Side-chain changes in a minibinder against a Sphingomonas hemerythrin-like domain

A tryptophan, flanked by a methionine and an arginine on neighbouring helical turns, marked the binding site on the target, a hemerythrin-like domain-containing protein from Sphingomonas. The binder was a 71-residue helical miniprotein. All structures and outcomes were computed, so every statement about binding is a prediction without experimental affinity data behind it.

Target sequence: MPIAKLEREHRRILELAGSLEAIVAGPRPETPGLLMLARWNFTREVLSHLSNDDALVVVPLMGDRRPHIAQLAIQSRAQLRSLYDDFENHMDRWKGLPATTEWSYYRRDVQALIRRLRARIAAEESGIHHFLPVQRADPQPGLPADRRGVATE

Starting binder: MTFFDELDEILEAFVENGDSEPIYEFYSKASPSFPADTGFSEESRRIFLRAFDFFLDLALEYAKEQEERKQ

Here is the predicted structure of the unmutated complex.
């Protein structure tokens, strides 16, 4: 259940990131309403997800007995803290509607945040999520055998 | 009637009608009493409060721009 929840959150975040990215890629809006809603929805979902990610992925796997998995969790935690720092710096820098002369700088800053978030999502789904325990779900026929962590005999 | 449901309604009304007064009213009532149990980590809560301030500042600038255009 936790993996399915986390990956649903990933899909929602990617949808919201696309919406925000489309706004900043265009000209500075005449009215701030759409930017405000897109930024709000994106930020709320990301902060909720990063809270869940720390509790459901990072903390459990840092205690894993397998050294390469614990190392992935340590690297994941370092990246998570870096993302929090990036969000905090972004919020401190942009406290209002960017002036026309600052719009291109705002665009690049938002695009950089989204790029780093997308990279973390991709890395998690291709790596560390495969090592989380499966709970409440029936064993699924057809799980990828080359990625299994269960081949103990 | 969650804290976030109320904010969503206020934001949607702002976008639809251009009325920033409900945002000011919500901020004046809610800022000192941000709900303790939102499920956010301490870091997420801190950053969320900064994002809320950005959101308020954005609404203020929009209101000022609308008043200037009416002159």

The binder's first and third helices, together with a loop, faced the target. Each round altered the running best, initially the starting binder. Positions given for changes always refer to the binder.

Round 1. Four changes were combined: D to S at position 8, F to L at 40, S to P at 44 and F to T at 55. D8 had bonded to target W40 and R44, and loop residue F40 had touched target L47 and S48. S44 had hydrogen-bonded to target L47, S51 and Y84, while F55 lay against target M36. The predicted hold on the target was far firmer, and the variant became the running best. S8 hydrogen-bonded to target W40, N41 and R44, and binder D5 took up a salt bridge to R44. L40 kept target S48, P44 rested on target S51 and Y84, and T55 met the tryptophan. Proline may suit the start of the third helix, but no single change could be credited.

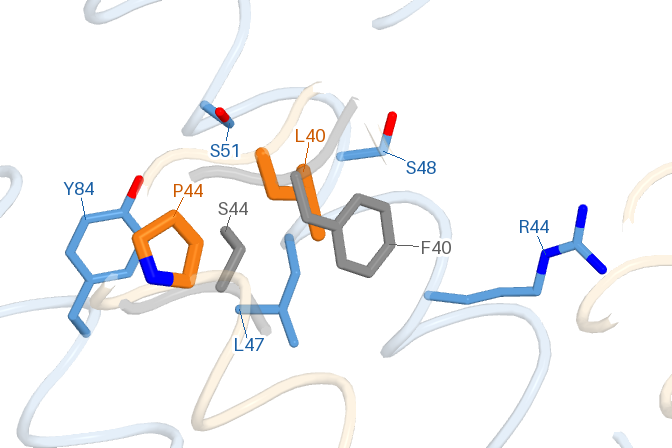
S to P at position 44 and F to L at 40 near target L47, S48, S51 and Y84, with old side chains gray, new ones orange and target residues blue. Each close-up shows one of several predicted models, with close polar atoms joined by dashes; a bond that most other predictions lack is treated as absent in the text.

Round 2. The change was E to R at position 43, in the third helix. The glutamate had paired with target R81, touched Y84 and sat near the like-charged D85. The variant was predicted to be neither stronger nor weaker and was not kept. R43 paired with target D85 and E88, while binder R46 lost its bridge to E88. This mixed-charge patch apparently accepted either sign.

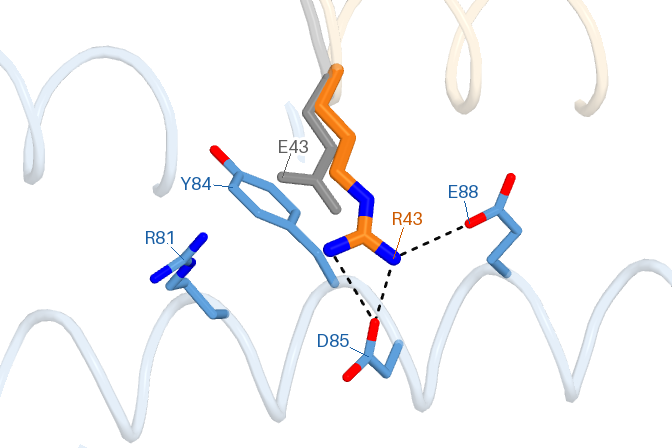
E to R at position 43, with target R81, Y84, D85 and E88.

Round 3. L to Q at position 58 replaced a third-helix leucine lying against target P32, M36 and G96. Predicted affinity was conserved, and leucine stayed. Glutamine retained M36 and G96 but not P32, suggesting that a polar side chain of similar reach could serve at this edge of the site.

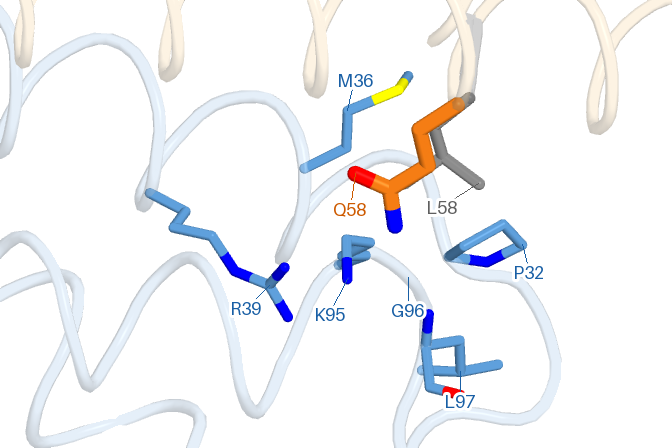
L to Q at position 58, with target P32, M36 and G96.

Round 4. R to L at position 50 replaced a third-helix arginine that formed salt bridges with target E88 and D92. Modelled engagement remained steady, and the running best stood. Leucine only grazed D92, and binder I47 and A51 lost target M91. The bridges seemed dispensable, perhaps because exposed charges are nearly as well satisfied by water.

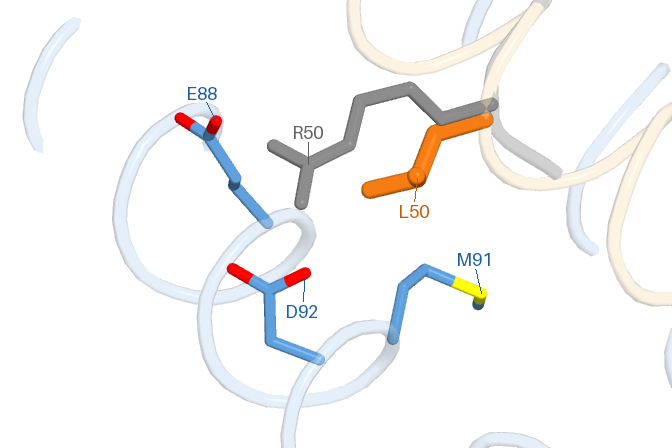
R to L at position 50, with target E88, M91 and D92.

Round 5. The changes were L to D at position 7, R to Q at 50, A to V at 51 and A to P at 59. L7, in the first helix, had touched target W40, and R50 had bridged to target E88 and D92. The two alanines had met target M91 and M36, respectively. Predicted binding was sharply reduced, and the variant was discarded. It could not be placed reliably on the target, leaving its contacts unknown. A charge beside the tryptophan and a proline within a helix were both plausible, unseparated causes.

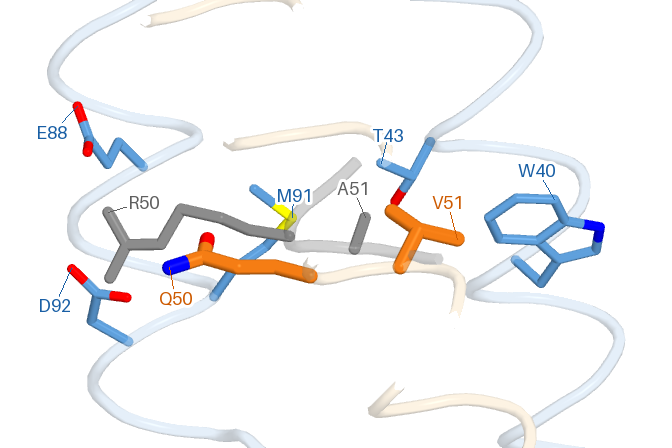
R to Q at position 50 and A to V at 51, laid onto the earlier design's pose near target E88, M91 and D92.

Round 6. L to M at position 11 altered a first-helix residue that touched target M36 and W40. The variant showed poorer predicted binding and was dropped. Methionine kept only M36, so leucine's compact, branched shape probably fitted beside the tryptophan better than a flexible chain.

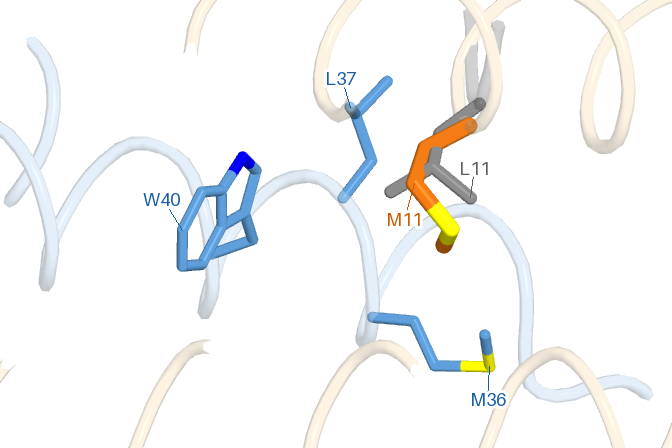
L to M at position 11, with target M36, L37 and W40.

Round 7. R to N at position 50 accompanied Y to F at 62. R50 had paired with target E88 and D92, while Y62, late in the third helix, had touched target T31 and P32 and hydrogen-bonded to T31. Against the running best, the predicted hold was looser, and neither change was kept. N50 scarcely reached D92, and F62 touched target T31, P32 and G33 without the hydrogen bond. Since round 4 had tolerated losing the salt bridges, the missing hydroxyl was a suspect, although asparagine also favors helices poorly.

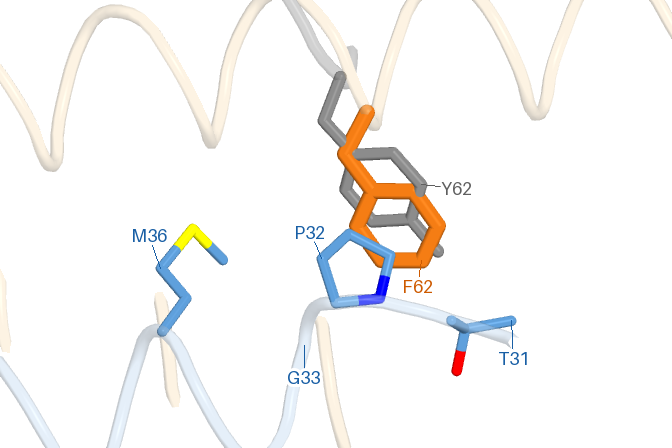
Y to F at position 62, with target T31, P32 and G33.

Round 8. L to V at position 58 shortened the side chain that met target P32, M36 and G96. The variant was the weaker predicted binder and was set aside. Valine reached only M36, and binder S41 lost its backbone hydrogen bond to target S51. Unlike leucine and glutamine, valine is short and branches next to the backbone, which may have suited this helical position less well.

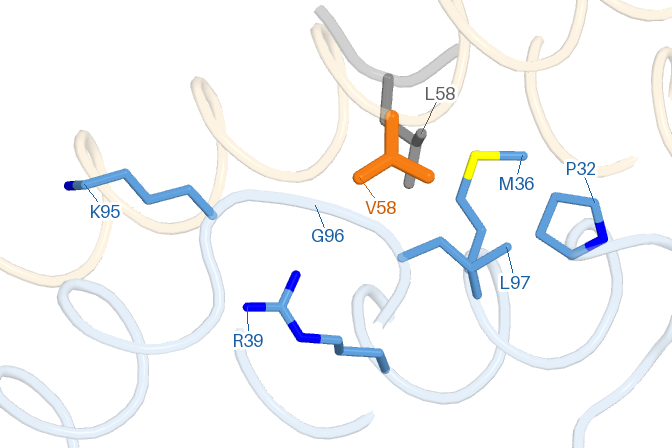
L to V at position 58, with target P32, M36 and G96.

Round 9. L to I at position 40 was paired with I to M at 47. The loop leucine had touched target S48, and the third-helix isoleucine had lain against target L47, Y84, E88 and M91. Predicted affinity was compromised, so the running best stood. M47 added target F87, but I40 merely brushed target S51. Binder S41 lost its bond to S51, and binder F48 left target W40. The loop and helix may have shifted, through either change.

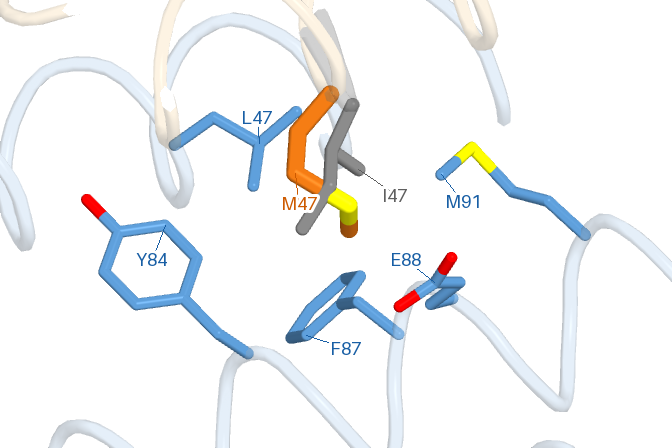
I to M at position 47, with target L47, Y84, F87, E88 and M91.

Round 10. I to L at position 47 was combined with L to Q at 58. The isoleucine had touched target L47, Y84, E88 and M91, and the leucine target P32, M36 and G96. Engagement was expected to remain steady, and the pair was not adopted. The new leucine kept the same partners, as might be expected of an isomer. Q58 touched only M36, so losing P32 and G96 was unlikely to explain valine's result in round 8.

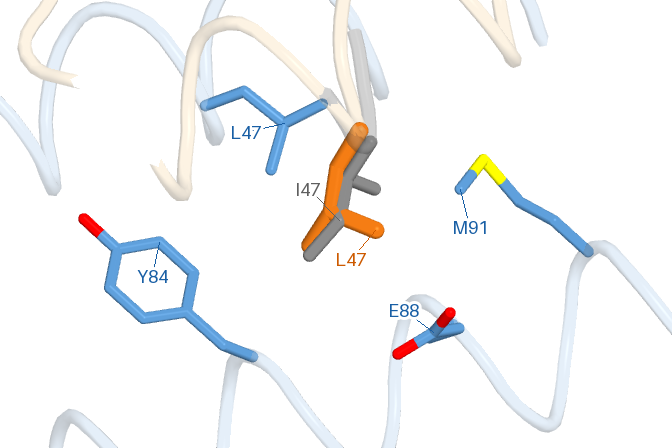
I to L at position 47, with target L47, Y84, E88 and M91.

Round 11. F to L at position 48 replaced a third-helix ring set against target W40, R44 and L47. Predicted binding was enhanced, and the variant became the running best. Leucine touched the same residues, so the contacts did not explain the gain. A smaller side chain may have sat more comfortably beside the tryptophan.

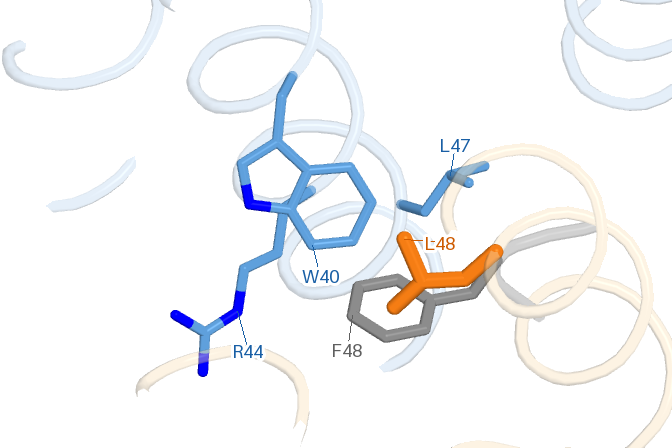
F to L at position 48, with target W40, R44 and L47.

Round 12. Two first-helix changes were made, F to V at position 4 and L to I at 11. F4 had touched target W40 and R44, and L11 target M36 and W40. The variant showed poorer computed binding and was rejected. V4 kept only R44, whereas I11 held its partners and added target L37. Reduced cover of the tryptophan or awkward branching in the helix could each have contributed.

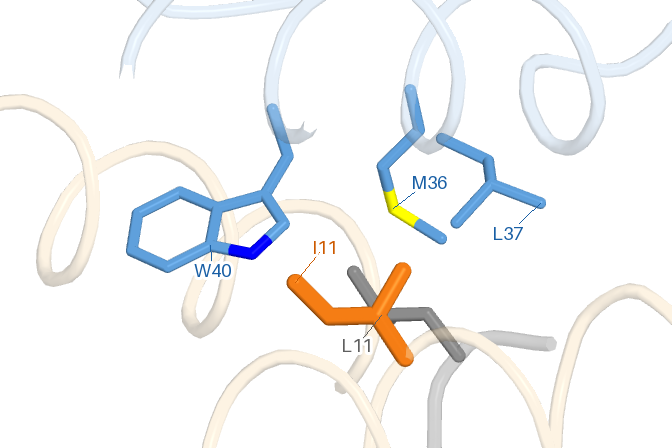
L to I at position 11, with target M36, L37 and W40.

Round 13. L to F at position 7 came with R to A at 50. L7 had rested on target W40, and R50 had bridged to target E88 and D92. The predicted hold was firmer, and both changes entered the running best. F7 stayed against W40, A50 made no lasting contact, and binder F14 and V15 gained target M36 and L37, respectively. Aromatic packing on the tryptophan was a plausible benefit, though alanine's preference for helices may also have helped.

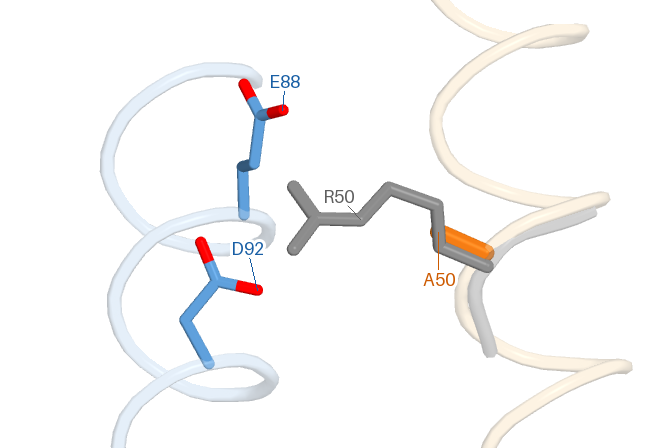
R to A at position 50, with target E88 and D92.

Round 14. The changes were G to R at position 39, S to H at 41, R to L at 46 and L to V at 58. In the loop, G39 had skimmed target S51 and the S41 backbone had hydrogen-bonded to it. R46 had paired with target E88, and L58 had touched target M36 and G96. The variant was predicted to be much the weaker binder and was discarded. R39 and L46 found no stable partners, H41 only grazed S51, and V58 met target P32 and M36. Valine had already been unfavorable alone, and a disturbed loop and the lost salt bridge may have added to the cost.

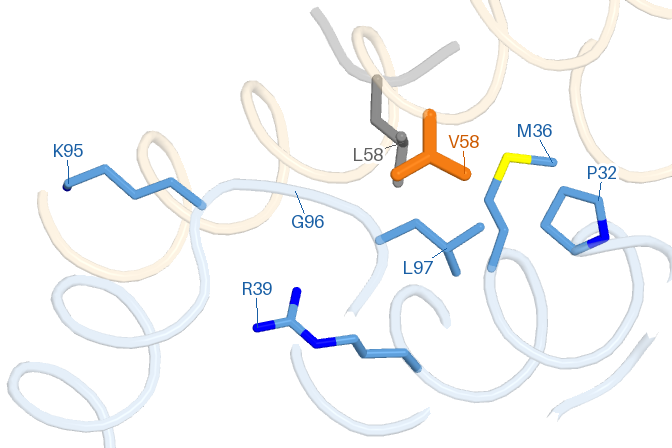
L to V at position 58, with target P32, M36 and G96.

Round 15. F to M at position 7 replaced the ring adjoining target W40. Predicted affinity was compromised, and phenylalanine stayed. Methionine still touched W40, but binder V15 lost target L37. This single change supported the inference that a broad, rigid ring suited the tryptophan better than an aliphatic chain.

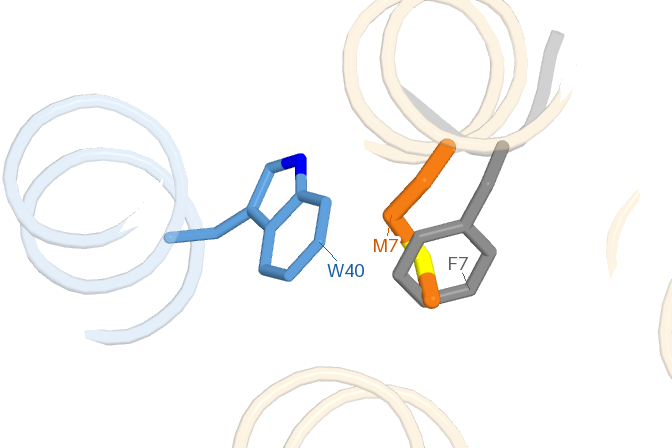
F to M at position 7, with target W40.

Round 16. I to L at position 47 was made alone, where isoleucine touched target L47, Y84, E88 and M91. Modelled engagement remained steady, and isoleucine was retained. Leucine gave up M91, and binder E43 lost its bridge to target R81. As in round 10, this patch appeared to accept either isomer.

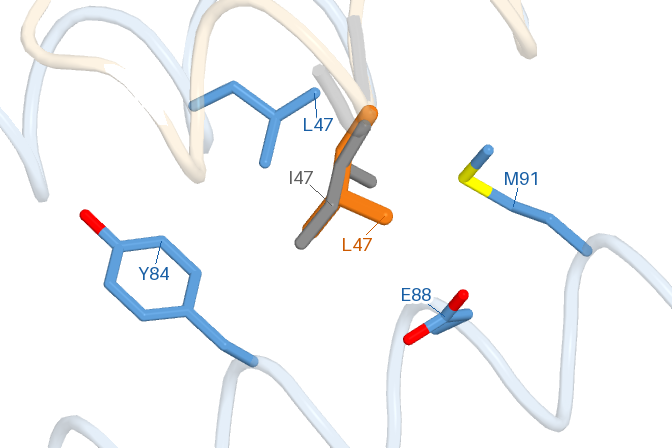
I to L at position 47, with target L47, Y84, E88 and M91.

Round 17. L to F at position 11 enlarged the residue contacting target M36, L37 and W40. Predicted binding was reduced, and the change was dropped. Phenylalanine lost W40, as methionine had, while binder F14 and A59 lost target M36. The ring was probably a poor fit for a space that suited leucine's shape.

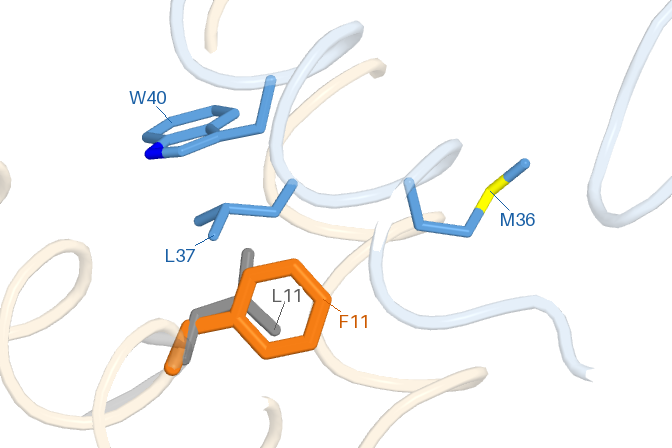
L to F at position 11, with target M36, L37 and W40.

The overall best design came from round 13 and carried the changes of rounds 1, 11 and 13. Its interface was modelled with confidence, and its predicted binding far exceeded that of the starting binder.

Final binder: MTFFDEFSEILEAFVENGDSEPIYEFYSKASPSFPADTGLSEEPRRILLAAFDFTLDLALEYAKEQEERKQ

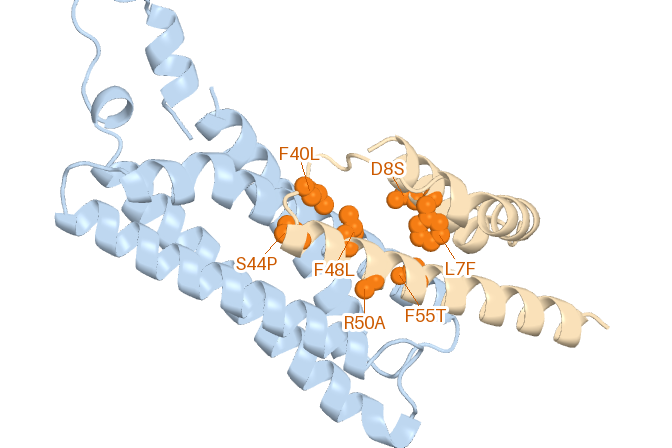
The whole final complex, with the target pale blue, the binder pale orange and side chains differing from the start as orange spheres.

The predictions favored a close-fitting, mostly hydrophobic surround for target W40 and its neighbours M36 and L37. Single changes supported an aromatic ring over methionine at binder position 7, leucine over methionine or phenylalanine at 11, and leucine over phenylalanine at 48. Binder F4, F52 and T55 completed the surround, while S8 and D5 supplied polar partners for target R44. Near target S51 and Y84, the favored design had L40, P44 and a backbone hydrogen bond from S41, though none was tested alone.

Elsewhere the predictions allowed more latitude: isoleucine or leucine at binder position 47, leucine or glutamine at 58, either charge at 43, and no salt bridge at 50. They argued against valine at 58 and against side chains at 11 that lose the tryptophan. More tentatively, since these came in combined changes, they disfavored a charge at 7, a proline within the third helix, bulkier loop residues at 39 and 41, a smaller residue at 4 and removal of the hydroxyl at 62.